# Designing a minibinder against a carboxymuconolactone decarboxylase-like protein

The target is a carboxymuconolactone decarboxylase-like domain-containing protein from Bacillota.

Target sequence: MSYIDERKENGEMNKELVKSAPEIMKAFGDLHAEYTKESATTLVEKEMVALGISITIKCIPCMLAHITSFKKAGGTREQLVDVIKTCILMNGGPGTAYGAKALKMYDELD

Starting minibinder: RSLEEMNAEELLEAVYRKHPIFRNMLIPDGDIAEYVEVFAAMGFAKLGGTPREFEELKRRLSPEEFFEENLRFVRALLA

Predicted complex (target, then binder):
């Protein structure tokens, strides 16, 4: 199963989550909208931080979502490699394992 | 344009513009009515409705009536 397919499956599961818990999911959307406002960091830089965190906590759905928004914001493969270097420095083996997955996601997702 | 003048596609785009995270979590791939319903659940909750009441409304109304109510709930979400 490709990462494109996995991202689609996550979306289907999220529909049921929103219908089951609409208030908290609205609040989560509001939190995210506030976070993405123009600030001291660009959107690409914000997504690089989010990817570093997502890789570190080993959250595949988070990685899929943030690779998608990172690319949409204009994030480059070379910038992603630099995020992964930080994850390897800080996490060791898991940084390599999930870093490799993040690169594959970048190459597959558009 | 006013919310009342927007069609379903325009309303969905307005939701995604206001809440970009949902572009990644609820990627549109299918019937527009399914995504209108999802965001309508959020709008219905903003109006004080519960998930159970939302599902009861879905069972009671025809598909066409439910879709029109869902557009109203999405407008409430955006207001």
């Amino acid at each position: 199963m490709s990462y494109i397919d996995e991202r689609k499956e996550n979306g289907e599961m999220n529909k049921e989550l929103v219908k089951s818990a609409p208030e908290i999911m609205k609040a989560f959307g509001d939190l995210h909208a506030e976070y993405t406002k123009e600030s001291a960091t660009t959107l690409v830089e914000k997504e690089m931080v989010a990817l570093g965190i997502s890789i570190t906590i080993k959250c595949i759905p988070c990685m899929l979502a943030h690779i998608t928004s990172f690319k949409k914001a204009g994030g480059t493969r070379e910038q992603l490699v630099d995020v992964i270097k930080t994850c390897i420095l800080m996490n060791g083996g898991p940084g390599t394992a999930y870093g490799a997955k993040a690169l594959k996601m970048y190459d597959e997702l558009d | 344009r006013s919310l009342e003048e927007m069609n379903a596609e325009e309303l969905l785009e307005a939701v995604y513009r206001k809440h970009p995270i949902f572009r990644n979590m609820l990627i549109p791939d299918g019937d527009i009515a399914e995504y209108v319903e999802v965001f309508a659940a959020m709008g219905f909750a903003k109006l004080g409705g519960t998930p159970r009441e939302f599902e009861e409304l879905k069972r009671r109304l025809s598909p066409e009536e439910f879709f029109e109510e869902n557009l109203r709930f999405v407008r409430a979400l955006l207001a």

Every structure and binding effect described here is a computed prediction, and none has been measured.

## The binder's second helix

What does M25F do in the binder's second helix? The design ranks about the same. Phenylalanine keeps the backbone hydrogen bond and packing with target N14, while trading target F28 for the target's own M25. A backbone bond needs no particular side chain, which may explain the tolerance.

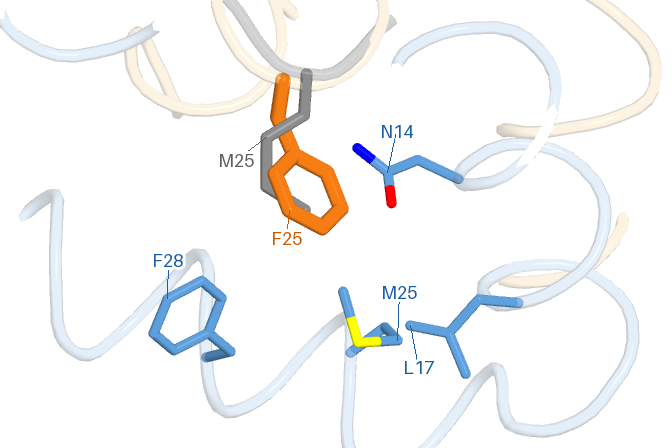
M25F beside target N14, M25 and F28, with the old side chain in gray, the new one in orange and target residues in blue. Each close-up shows one of several predicted models, with close polar atoms joined by dashes; some don't hold up in repeat predictions, and the text doesn't count them.

How does I21S fare, one turn earlier? It ranks worse. Binder I21 rests against target F28 and H32, and with serine there the complex cannot be modelled with confidence. A small polar side chain probably covers those rings poorly.

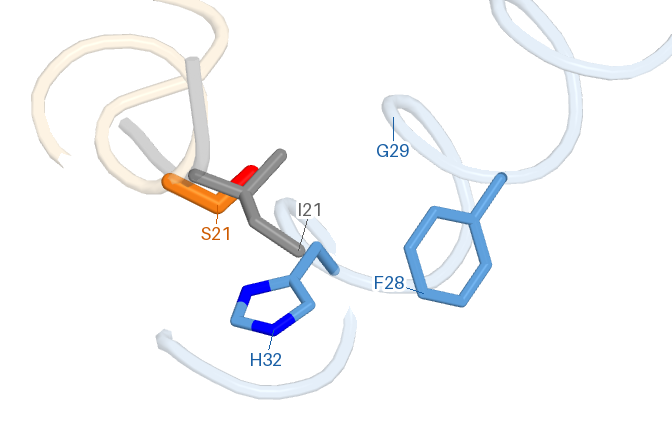
I21S with target F28, G29 and H32.

What about I21W at the same position? The ranking hardly moves. Tryptophan keeps target F28 and H32 and also reaches A65. The site seems to need a substantial nonpolar group without rewarding extra size, so isoleucine stays.

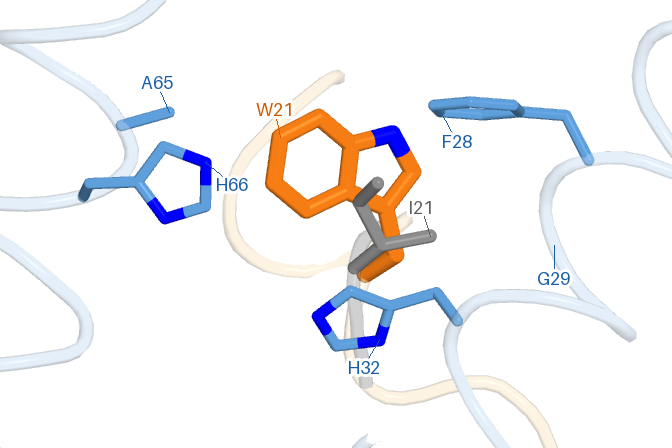
I21W with target F28, H32 and A65.

## The third helix and the loop before it

What follows from A45M in the binder's third helix? It comes out roughly level with the starting design. Alanine lies against target P22 and E23, and methionine extends that contact to K26. There is apparently room for a flexible, uncharged chain, but little to gain.

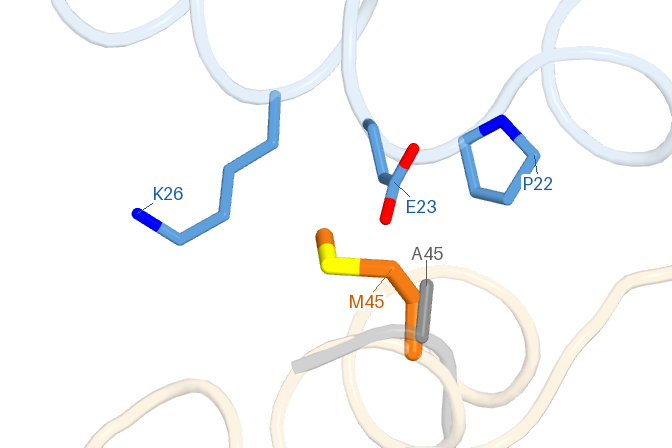
A45M with target P22, E23 and K26.

How does Y35N/V38Y, earlier in that helix, compare? The pair ranks worse. Binder Y35 ordinarily lies against target K15, and V38 against K15, V18 and K19, but the variant has no dependable placement. Losing the ring at 35 could uncover the lysine's hydrocarbon stem, and adding one at 38 could crowd the site. Either or both may be responsible.

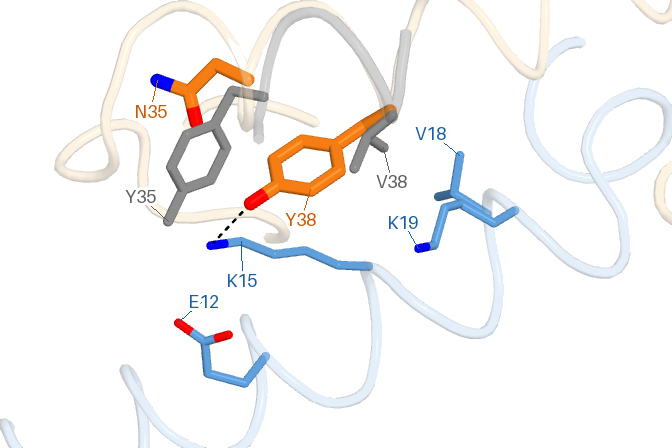
Y35N/V38Y with target E12, K15, V18 and K19.

Back at binder position 45, what does A45D bring? The design ranks worse, and its position on the target becomes uncertain. Aspartate would put a negative charge where alanine meets target P22 and the acidic E23. Since the larger methionine is tolerated, charge is a likelier problem than size.

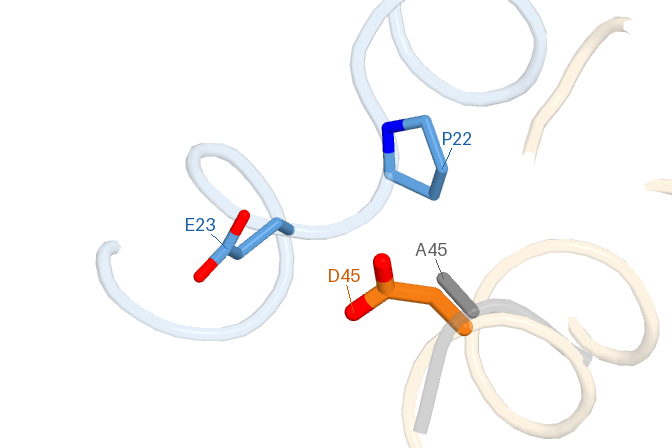
A45D with target P22 and E23.

What happens with I27L, in the loop between these helices? It ranks better and becomes the running best. Leucine lies against target R7 just as isoleucine does, while binder N24 loses its packing on target A65. The contacts do not explain the gain, though moving the branch point away from the backbone may suit the loop.

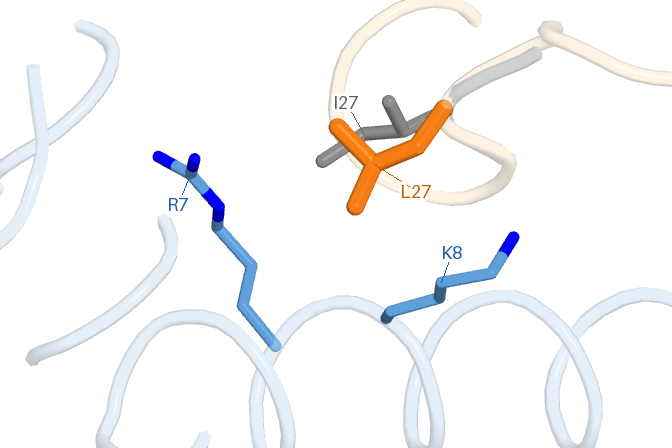
I27L with target R7 and K8.

With L27 carried forward, where does E34H/P51S land? It ranks far worse, with no trustworthy model of the complex. Binder E34 forms a salt bridge with target K15, despite sitting near the like-charged E12, and binder P51 in the fourth helix rests on target P22. The pair gives up both a negative charge and a nonpolar ring, so neither replacement can be blamed alone.

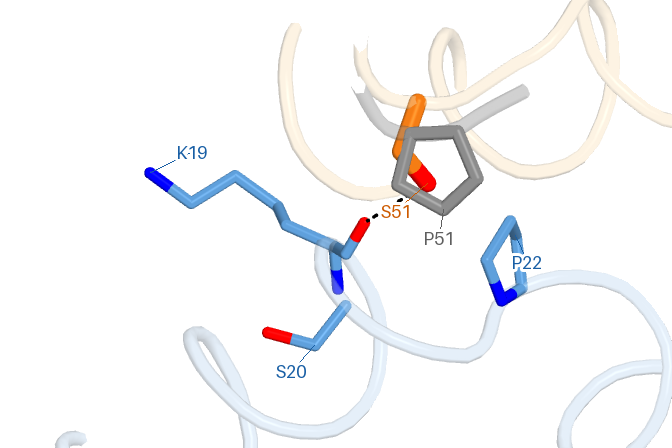
P51S with target K19, S20 and P22.

## Around target K15 and D30

What is the effect of L26Y in the binder's second helix? The result ranks worse. Leucine nestles against target N14 and K15, whereas tyrosine finds no lasting partner. Binder M25 also loses its backbone bond to N14 and its packing on target M25 and F28. Binder H19 gains a hydrogen bond to the backbone of target G29, but the larger ring seems to dislodge this part of the helix.

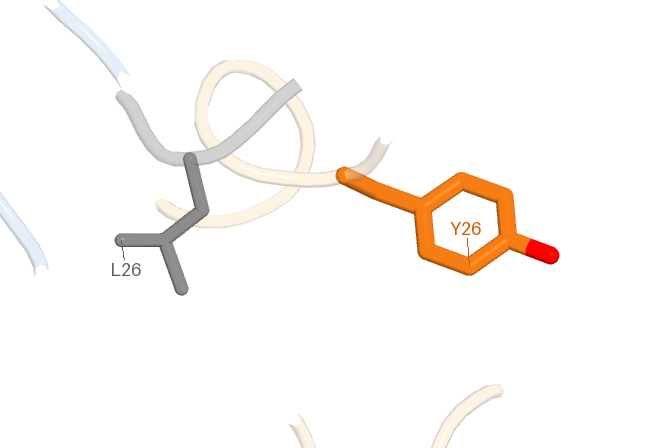
L26Y, with the old binder laid onto the new pose and no target residue close enough to draw.

How does the binder respond to V38I? It ranks worse than the running best. Isoleucine touches target K15 and V18 as valine does, but binder E37 loses its salt bridge and packing with target K19, and binder A41 loses that lysine too. One extra carbon may be enough to nudge the third helix away.

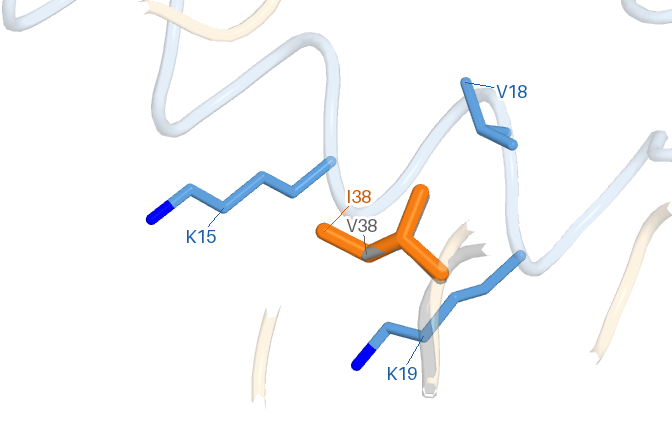
V38I with target K15, V18 and K19.

What comes of H19Y, in the loop after the binder's first helix? This design ranks better and takes over as the running best. Both side chains lie against target G29 and D30 and hydrogen-bond to D30, so no new contact accounts for the gain. Glycine has no side chain, and a larger flat ring may cover its exposed backbone more fully.

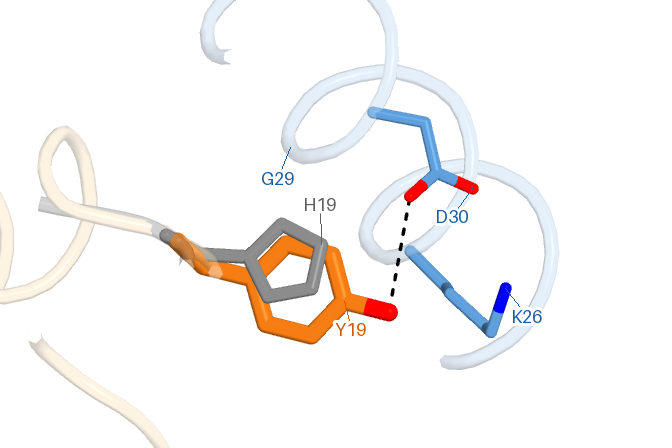
H19Y with target K26, G29 and D30.

With Y19 and L27 in place, how does V38A do? It ranks far worse. Alanine still touches target K15 but falls short of V18. Farther off, binder P20 loses target H32, and binder M25 loses target M25. Alongside the isoleucine result, this suggests a closely fitted site that tolerates neither a gap nor added bulk.

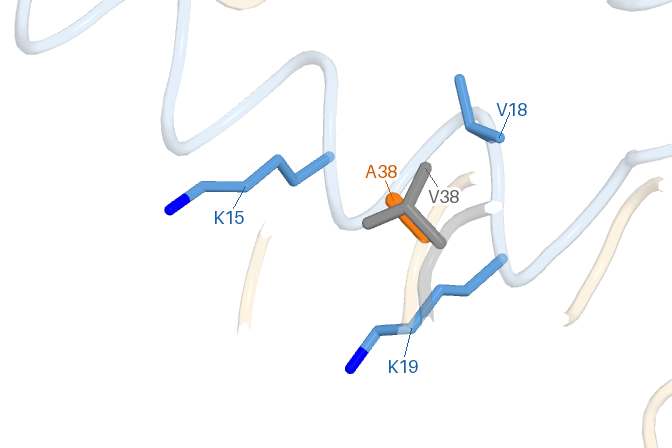
V38A with target K15, V18 and K19.

## Near target R7 and K72

What does N24D/L27E do in the binder's second helix and the following loop? The ranking is essentially unchanged, and the pair is not kept. Aspartate preserves asparagine's hydrogen bond to target S69 and adds a salt bridge with K72. Glutamate keeps leucine's packing on target R7 and pairs with its charge, while binder E34 gains packing on target K15. Charged groups give up contact with water to pair, which may cancel the benefit.

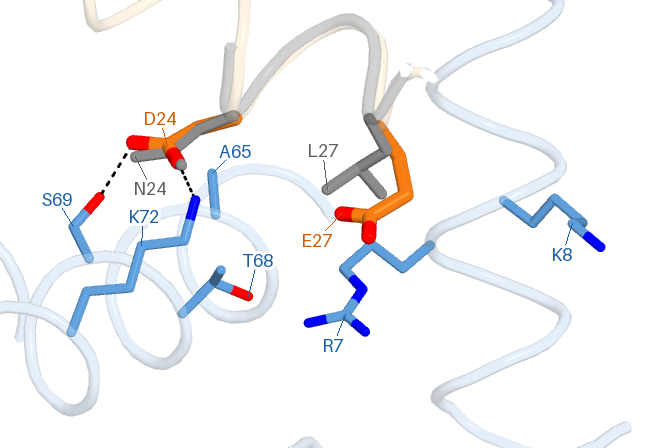
N24D/L27E with target R7, K8, S69 and K72.

And R23Q, next door in the binder? It too ranks about the same, so arginine stays. Both side chains only graze target K72, and binder E34 again picks up packing on target K15. Removing a positive charge near a lysine seems to matter little at such a loose contact.

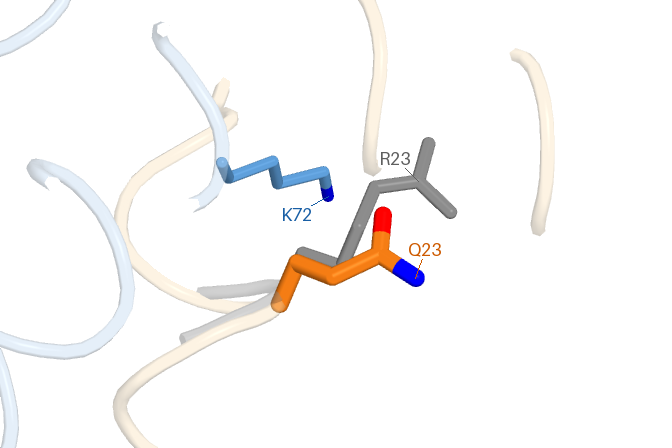
R23Q with target K72.

## Along the target's helices from N14 to A33

How does K18R/Y19W, at the end of the binder's first helix, turn out? It ranks better, and both replacements join the running best. Arginine, like lysine, merely brushes target A33. Tryptophan retains tyrosine's packing on target G29 and D30 and its hydrogen bond to D30, while binder P20 loses target H32. A broader ring could help, but the contacts show no clear cause, and the credit belongs to the pair.

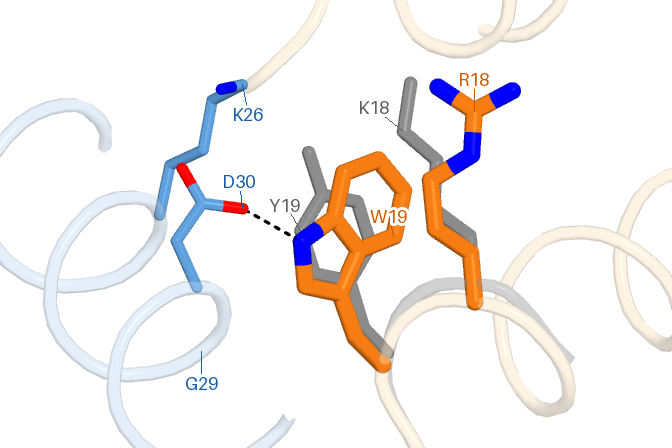
K18R/Y19W with target K26, G29 and D30.

Where does R18Q/A41F leave the design? It ranks far worse. Glutamine remains at the fringe of target A33. In the third helix, phenylalanine keeps alanine's contact with target K19 and adds P22, and binder E34 gains packing on target K15. However, binder E37 loses its packing and salt bridge with K19, and binder M42 loses target V18. The ring may wedge the helix outward, although a contribution from R18Q cannot be excluded.

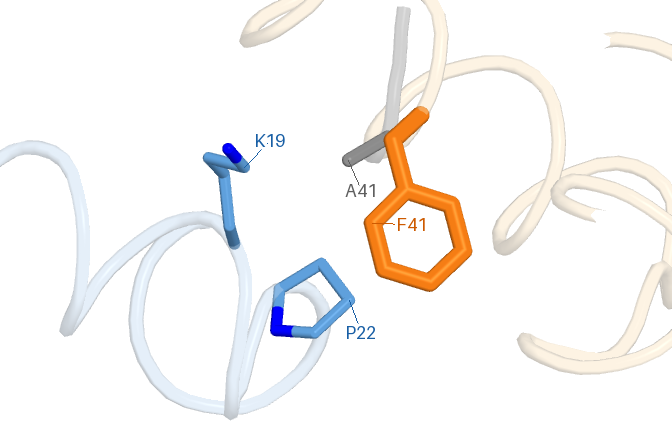
A41F with target K19 and P22.

What does M25I change in the binder? The ranking stays about level, and methionine is retained. Isoleucine keeps the backbone bond and packing with target N14 but lets go of target M25 and F28, while binder P51 gains target S20. As with phenylalanine, the contact with N14 survives, suggesting that it matters more than the side chain's reach.

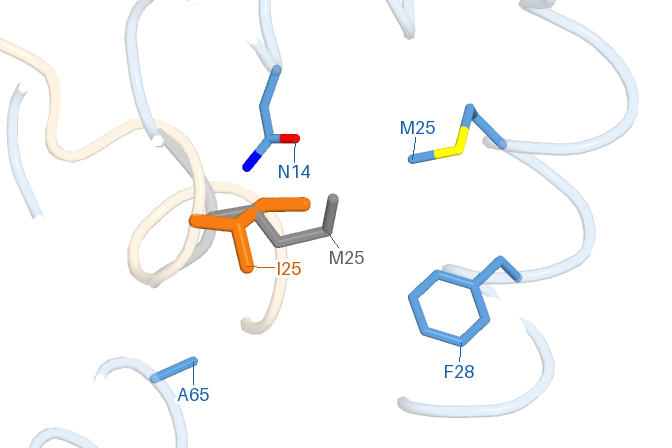
M25I with target N14, M25 and F28.

How does W19Y/A45E compare with the running best? It ranks far worse. Tyrosine now lies against target K26 and G29, without tryptophan's packing or hydrogen bond at D30. Glutamate keeps alanine's contacts with target P22 and E23 but brings like charges together. Tyrosine serves well in round 11 and aspartate at 45 does poorly in round 6, so repulsion is a reasonable suspect, though this pair does not isolate it.

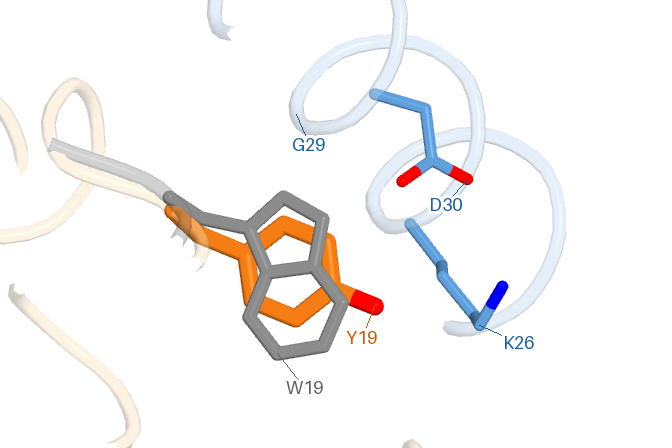
W19Y with target K26, G29 and D30.

What about F22R/M42H, in the binder's second and third helices? The design ranks far worse, and no reliable bound arrangement emerges. Binder F22 ordinarily covers target M25 and G29, while M42 spans target V18, P22 and K26. Both replacements put polar groups against largely nonpolar surface, a plausible cost whose split between them is unknown.

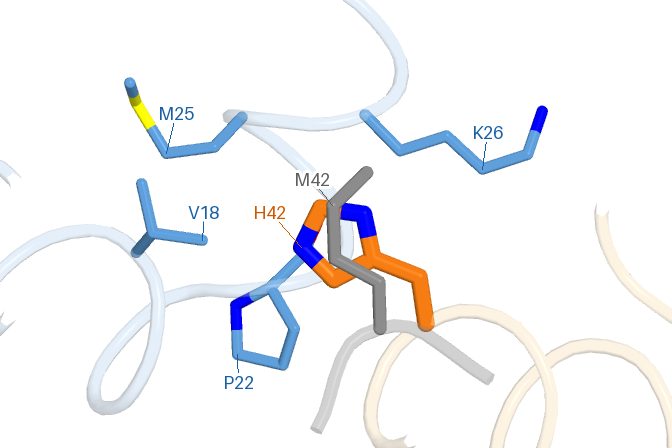
M42H with target V18, P22, M25 and K26.

## The interface as a whole

The best design overall is the one from round 15, carrying K18R/H19W/I27L relative to the start. It ranks far better than the starting binder, and its interface is predicted with confidence.

Final minibinder: RSLEEMNAEELLEAVYRRWPIFRNMLLPDGDIAEYVEVFAAMGFAKLGGTPREFEELKRRLSPEEFFEENLRFVRALLA

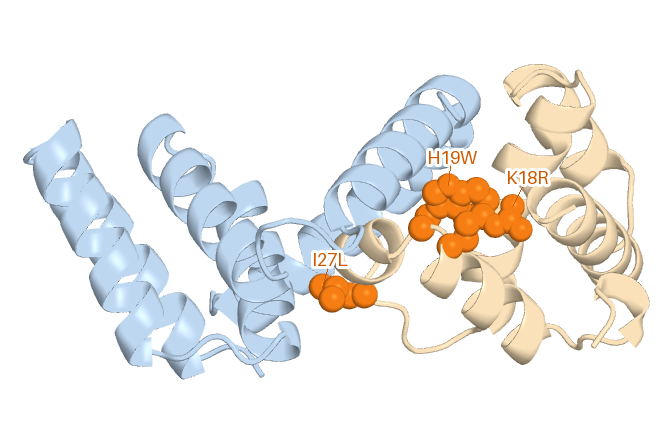
The final complex, with the target in pale blue, the binder in pale orange and side chains that differ from the start as orange spheres.

The predictions favor a binder that lays well-fitted nonpolar side chains along the target's helices. At binder position 19, they favor a large aromatic ring that covers target G29 and hydrogen-bonds to D30: tyrosine improves on histidine, and tryptophan paired with R18 ranks best. Position 21 needs hydrophobic bulk against target F28 and H32. Leucine is preferred at 26, against target N14 and K15, and at 27, against target R7. Position 25 accepts several nonpolar side chains, all keeping the backbone bond to target N14.

On the third helix, the models favor valine at 38 against target V18, and an uncharged residue at 45 beside target P22 and E23. Binder F22, Y35, A41, M42 and P51 supply further packing and are best retained, although each is changed only as part of a pair. Acidic binder residues meet the target's lysines, with D29 pairing with K8, E34 with K15, and E37 and E55 with K19.

The predictions argue against a small polar residue at binder position 21, tyrosine at 26, growing or shrinking the valine at 38, and an acid at 45. Bulk at 41 and polar groups at 22 and 42 also look risky. Added salt bridges to target R7 and K72 bring no clear predicted gain, and the favored replacements refine contacts the binder already makes.